# Side-chain replacements in an antibody Fv against a ribosomal subunit interface protein

The target is a ribosomal subunit interface protein from Flavobacteriales: MNISINAIHFRASSRLISFVKHRVASLKKYNSHMDSVKIFLRLENNHLKKNKISEIHVRLPGKNLIVRKRSETFEKSTSLAKSVLVKILAKSKQKLKSLKKD

The starting Fv pairs a heavy chain (HC) with a light chain (LC): VH: QVQLVESGGGLVKPGGSLRLSCAASGFTFSSYSMTWIRQAPGQGLEWVSYISSDGSTIYYADSVKGRFTISRDNAKNSLFLQMNSLRVEDTAVYYCARPKSPFTFDVWGQGTTVTVSS VL: DIQMTQSPSSLSASVGDRVTITCRASQSIQELLNWYQQKPGKAPKLLIYAADFLESGVPSRFSGSGSGTDFTLTISSLQPEDFATYYCQQNKSSGRATFGQGTRLEIK

A model of the two together, with the target as the first chain:
């Protein structure tokens, strides 16, 4: 699984990069066919405290998934986006197992 | 079905005004930023203006700044471009576009033609 | 502003050919590059985003590559419906997307 992280309008610390990679790497256990994940960490220049965006793109055979979350930190935004992806991937896995019971 | 439909184009003399509209359907309009993009005859694509989902952030291309005003009405699923002090070089097909992610335009309208001529 | 320069400006090719179009950014845009196809009288259609992610419904003969400043769109075996104009577009600049000047692909 190839993971790339793009920090936009700021310089990401090595600690942030490691956190994001670790969080996203665990997605592979929900779908072994996942071959590429791209994360876009974007800092918005506005007056709101919730100006740190994590947008996660996942490439699967025949489809792509995109989840985008905003919060006060990139770590929280990444964790929120991962949580949505986990629900999507786990639901697809459960549906496949249900069909195989027949 | 996701759809964008532009209207309000036409022929106008230099110095005149037009108001373009874009009607959105088949998606939650208020969750998306929106963009106007234009294409002069035989030319490439040019970004014109951007408005955030809640209307709080607006950008203009330098070529239209001070003359064009982008706005939206989320209750009516509508995007607008007020064009004042029109010039011959504003002659183009104008598209509204929806991004699937910031500035990645997966849905385009059919375009509306603006001709600025004496 | 980030200037996008495409090469070539136009290209003639035959059905079955492998076609390569390049796009260069005036500064690093990381992987924030999209490719669009436009046929005469039609709105542009998104082909590839994030440099190499194929949009849903786009044939697998289309592929993208690159990062930083140099990017490539490849059509592995040209089909009759692929004759069109192709645009690259950066989306790194908040609120100021810019497009390349376009590459017209014509039948030989």

Numbering is sequential along each chain, and residues without an HC or LC label belong to the target. All structures and binding outcomes here are computed, not measured.

The Fv lies across the target's β-strands, mainly through its light chain. LC E31 and LC D52 form salt bridges with K38, and LC D52 also pairs with R59. LC F53 rests against S36, K38, H57 and R59, while LC CDR3 reaches the loop residue H9. HC K100 and HC P102 touch I66 and R68, respectively. This design is the first baseline, the best design so far against which each candidate is judged.

## LC Y49→F + LC D52→N

Applied to this binder, these replacements yield a far looser predicted binder, with no reliable pose. In the baseline, framework residue LC Y49 hydrogen-bonds to N64, and LC D52 in CDR2 pairs with K38 and R59. Phenylalanine lacks the hydroxyl and asparagine the charge. Losing the salt bridges may matter more, but the effects are not separated.

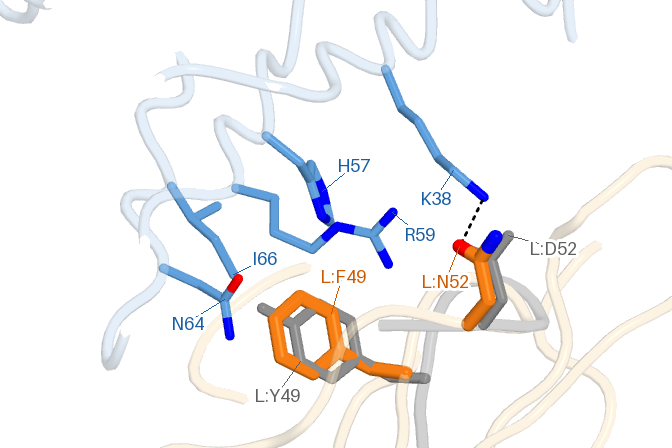
LC Y49→F + LC D52→N near K38, R59 and N64, with old side chains gray, new ones orange and target residues blue. Throughout, dashed lines are the polar contacts of just the one model drawn; some don't hold up in repeat predictions, and the text doesn't count them.

## HC S33→D + LC L32→A

The short version: predicted binding is better. HC position 33 has no steady contact either way. In CDR1, LC L32 lies against I8 and F40, whereas alanine only grazes F40. Meanwhile, LC E31 and LC S94 gain backbone hydrogen bonds to N6 and H9, so the smaller side chain may let the loops settle closer. Both replacements enter the baseline.

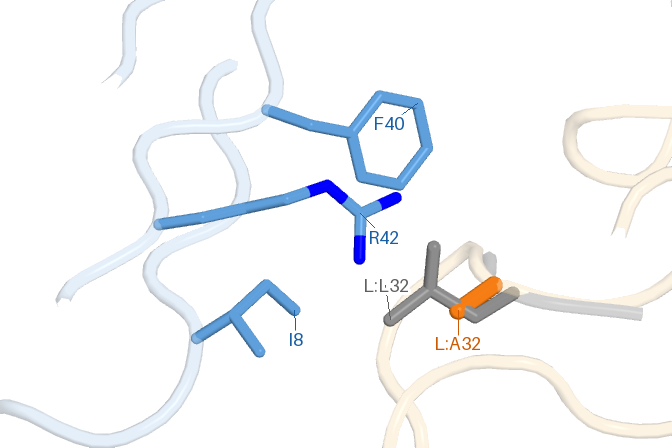
LC L32→A beside I8, F40 and R42.

## LC K92→Y + LC S94→R

Predicted affinity improves over the baseline. In CDR3, LC Y92 keeps the lysine's contact with I8 and backbone bond to H9, and now also leans against H9. LC R94 gives up serine's side-chain bond to H9 but reaches N45 and hydrogen-bonds to the L43 backbone. A broad ring and a long hydrogen-bond donor plausibly cover these loops better. Both are carried forward.

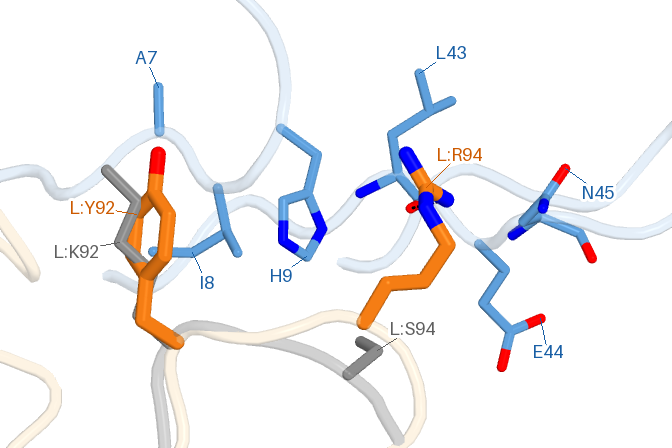
LC K92→Y + LC S94→R near I8, H9, L43 and N45.

## HC S101→R + LC L54→Y

Carrying these replacements, the binder is predicted to bind less well. HC S101 in CDR3 only brushes the target. Arginine reaches F40, H57 and E55, forming a salt bridge with the last, but approaches the positive R42, and HC P102 loses R68. LC position 54 keeps its backbone bond to N64. Crowding or repulsion may outweigh the gains, and the baseline stands.

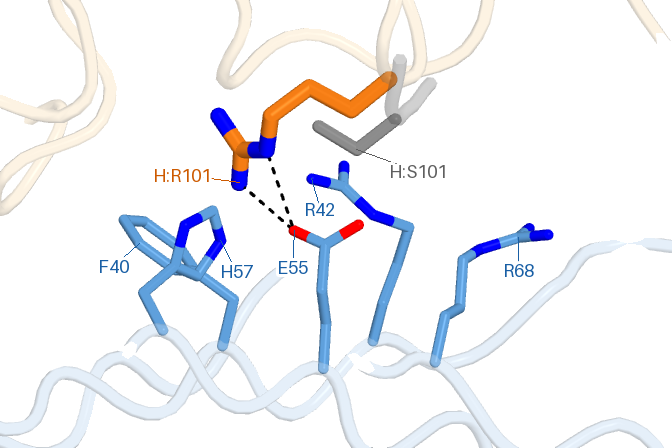
HC S101→R among F40, R42, E55 and H57.

## LC E31→Y + LC Y49→H

The computed outcome is a large loss of binding, without a dependable pose. LC E31 hydrogen-bonds to S4 and N6 and pairs with K38, a network that bulky, neutral tyrosine is unlikely to reproduce. Histidine also shrinks the ring that meets H57 and I66. Neither replacement is kept.

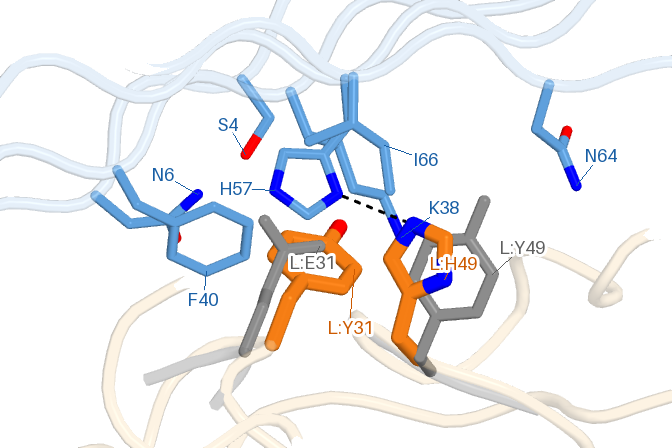
LC E31→Y + LC Y49→H near S4, N6, K38, H57 and I66.

## HC P102→R + LC D52→I

This pair yields a much looser modelled binder, and its placement is uncertain. Arginine puts a positive charge where HC P102 touches R68, while isoleucine removes the acid serving K38 and R59. Either could be costly, and both are dropped.

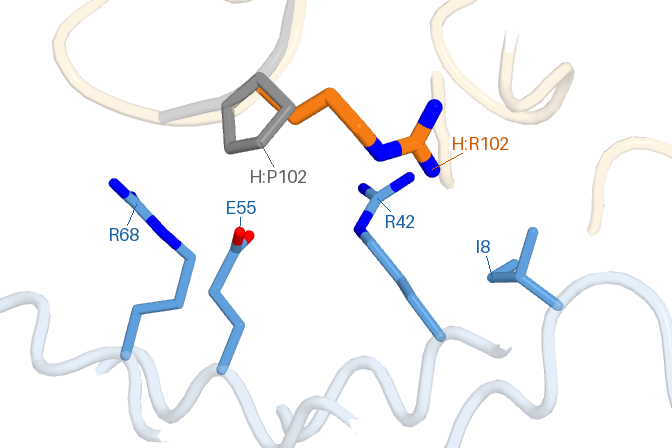
HC P102→R, laid onto the earlier design's pose, near R42, E55 and R68.

## HC S101→Q + LC S93→K

In short, binding is expected to be worse. Both serines make only glancing contact. HC Q101 now meets E55 and I66, and LC K93 meets H9, but LC R94 loses its side-chain packing against H9 and N45. The longer side chains may displace a useful neighbor, so the baseline stays.

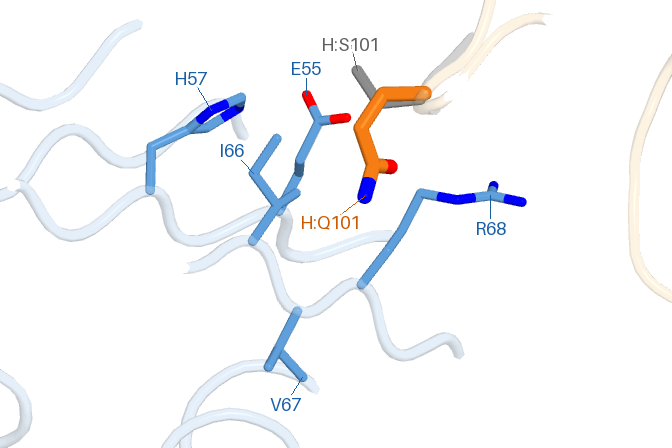
HC S101→Q beside E55, H57 and I66.

## LC A51→P + LC F53→W

Modelled affinity declines from the baseline. LC position 51 just grazes K38 either way. Tryptophan extends the ring's reach to V37 and N64, but the salt bridge from LC D52 to R59 disappears, as do the LC L54 bond to N64 and the LC Y49 contact with H57. The larger ring or the rigid proline may distort CDR2. Neither is retained.

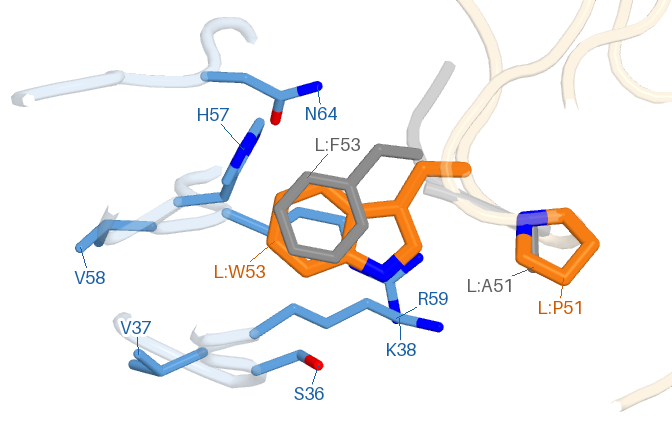
LC A51→P + LC F53→W near V37, K38, H57, R59 and N64.

## HC S101→A + LC Y49→G

With this pair, the binder is about unchanged in predicted binding. HC A101 touches I66, while LC G49 gives up the tyrosine's contacts with H57, N64 and I66. The tyrosine thus appears dispensable, unless alanine compensates, which points toward the other replacements in the earlier pairs involving LC Y49. The baseline is retained.

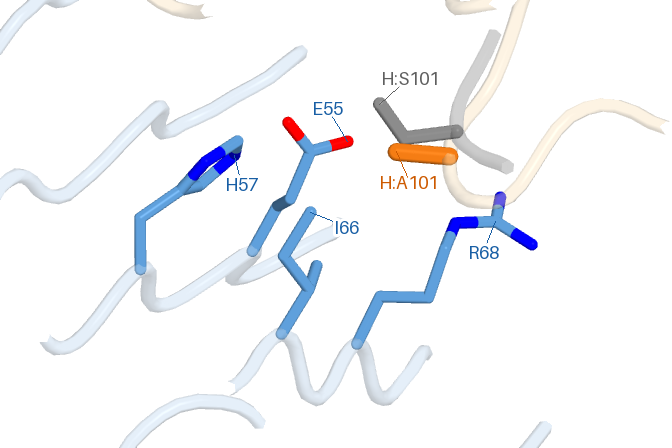
HC S101→A near E55, H57, I66 and R68.

## LC E31→K + LC D52→E

The predicted outcome is a steep loss of binding, with no trustworthy pose. Lysine reverses the charge facing K38. Glutamate preserves the charge facing K38 and R59 but lengthens its reach. Repulsion is a likely cause, leaving open whether glutamate alone would be tolerated. Both are set aside.

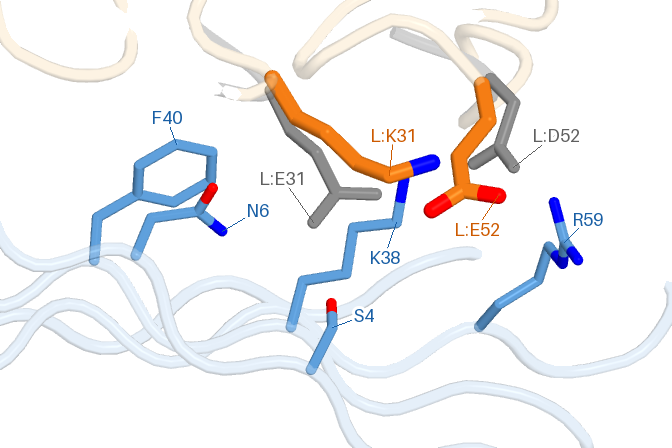
LC E31→K + LC D52→E, laid onto the earlier design's pose, near N6, K38 and R59.

## LC D52→Y + LC R94→Q

These replacements yield a far looser predicted binder that cannot be placed with confidence. Tyrosine cannot supply the salt bridges of LC D52, and glutamine may fall short of the L43 backbone that LC R94 reaches. The baseline holds.

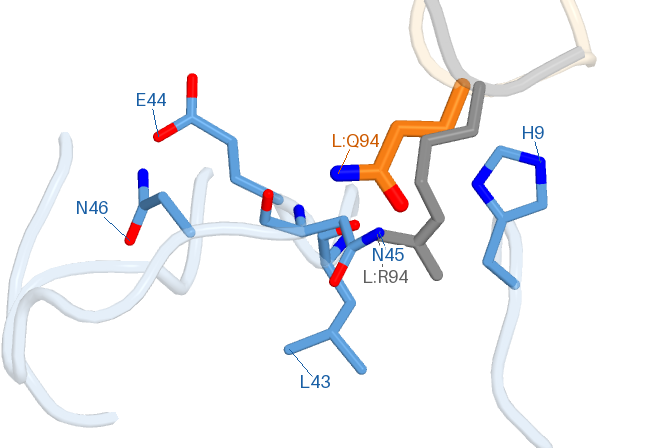
LC R94→Q, laid onto the earlier design's pose, near H9, L43 and N45.

## LC Q30→L + LC E31→D

The short version: predicted binding is weaker. Aspartate preserves the glutamate's contacts, including the K38 salt bridge. Leucine still touches N6 but cannot make the glutamine's hydrogen bond to the A7 backbone, and LC R94 loses its bond to L43 and its packing against H9. Those losses may explain the decline, though the shorter acid could contribute. Neither is kept.

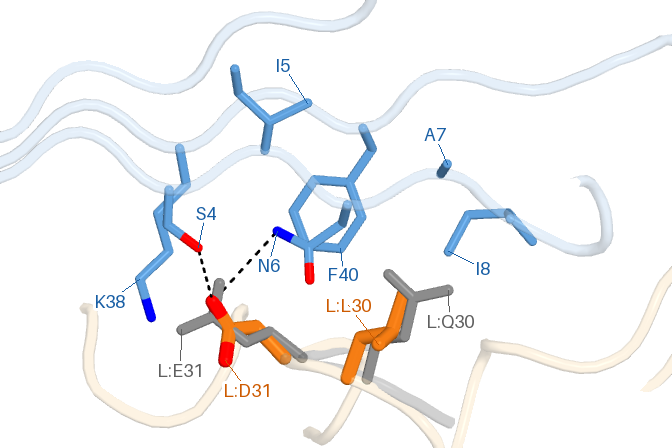
LC Q30→L + LC E31→D beside S4, N6, A7 and K38.

## HC K100→Y + HC S101→N

Predicted affinity falls far below the baseline. HC Y100 touches I66 as the lysine does, and HC N101 adds a hydrogen bond to E55. The contacts do not explain so large a drop. The pair is discarded.

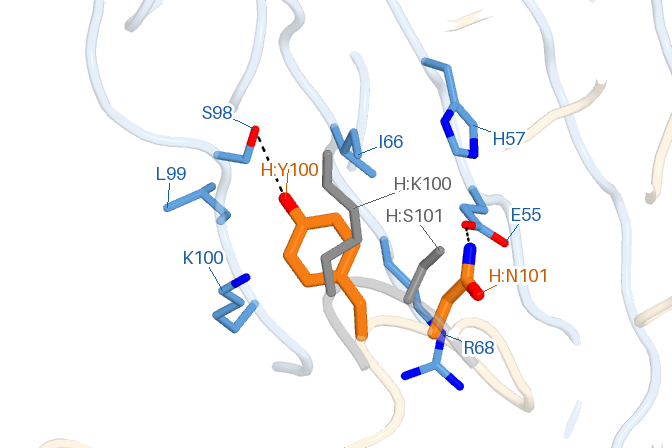
HC K100→Y + HC S101→N near E55, H57, I66 and R68.

## LC E31→L + LC F53→L

Carrying these leucines, the binder is severely impaired in predicted binding, and no reliable pose emerges. One removes the polar network with S4, N6 and K38. The other removes the flat ring spanning S36, K38 and H57 through R59. Either loss could unseat the Fv, and the baseline remains.

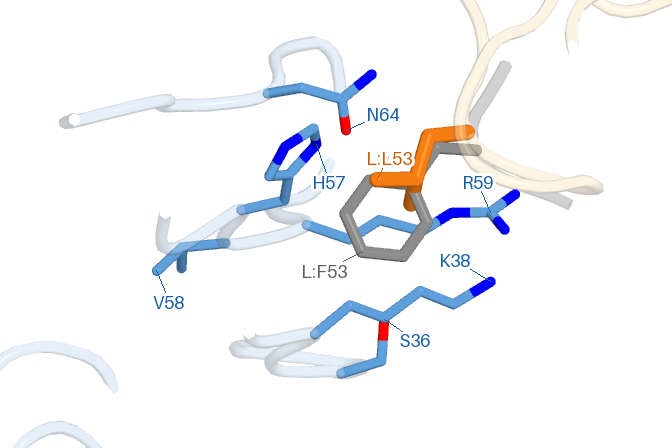
LC F53→L near S36, K38, H57 and R59.

## HC T57→I + LC N91→R

The computed outcome is a gain in binding. HC position 57, in CDR2, makes no steady contact before or after. LC R91 keeps the asparagine's backbone bond to R42 and adds a salt bridge with E55, while LC Y92 gains a backbone bond to R42. These additions plausibly outweigh the new arginine's closeness to the positive R42, although neither replacement is tested alone. Both are kept.

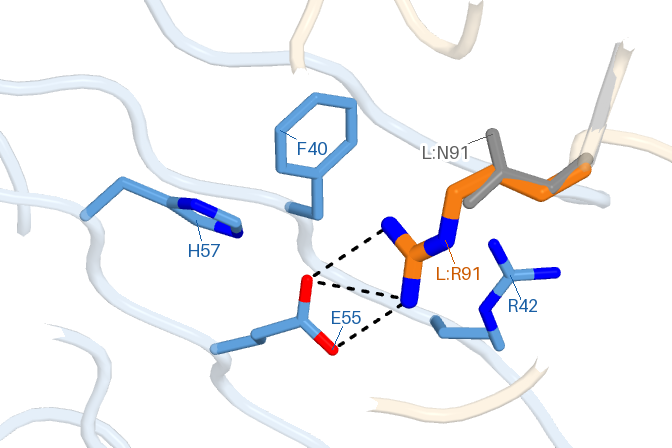
LC N91→R among F40, R42, E55 and H57.

## The resulting design

The best design overall carries HC S33→D + HC T57→I + LC L32→A + LC N91→R + LC K92→Y + LC S94→R. It is predicted to bind far better than the start, with a confidently modelled interface.

Its sequence is: VH: QVQLVESGGGLVKPGGSLRLSCAASGFTFSSYDMTWIRQAPGQGLEWVSYISSDGSIIYYADSVKGRFTISRDNAKNSLFLQMNSLRVEDTAVYYCARPKSPFTFDVWGQGTTVTVSS VL: DIQMTQSPSSLSASVGDRVTITCRASQSIQEALNWYQQKPGKAPKLLIYAADFLESGVPSRFSGSGSGTDFTLTISSLQPEDFATYYCQQRYSRGRATFGQGTRLEIK

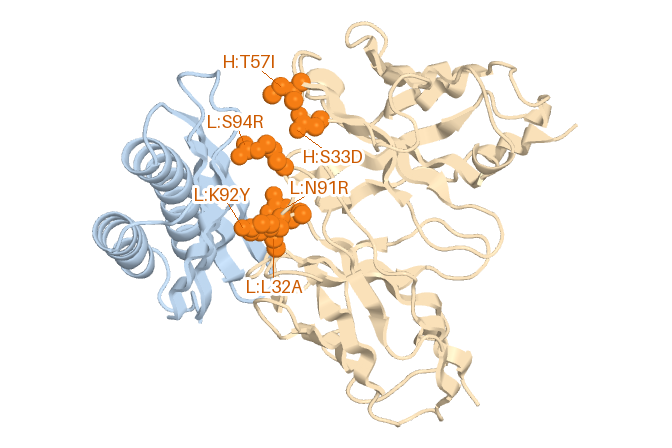
The whole final complex, with the target pale blue, the binder pale orange and side chains that differ from the start as orange spheres.

## What this target wants

The predictions favor acids facing K38 and R59, supplied by LC E31 and LC D52. Every candidate that removes either charge loses a reliable pose, though each also carries another replacement. The predictions also favor phenylalanine at LC 53 over tryptophan or leucine, a hydrogen-bonding glutamine at LC 30 and a small residue at LC 32.

In LC CDR3, they favor arginine at 91 for E55, tyrosine at 92 against I8 and H9, and arginine at 94 reaching the L43 backbone. HC K100 and HC P102 appear best left against I66 and R68, with serine or alanine between them. LC Y49 appears less essential, and the retained HC replacements have no clear interface role.

The modelled results argue against neutralizing the acids, enlarging HC 101, or adding bulk that gains contacts while costing neighboring residues theirs.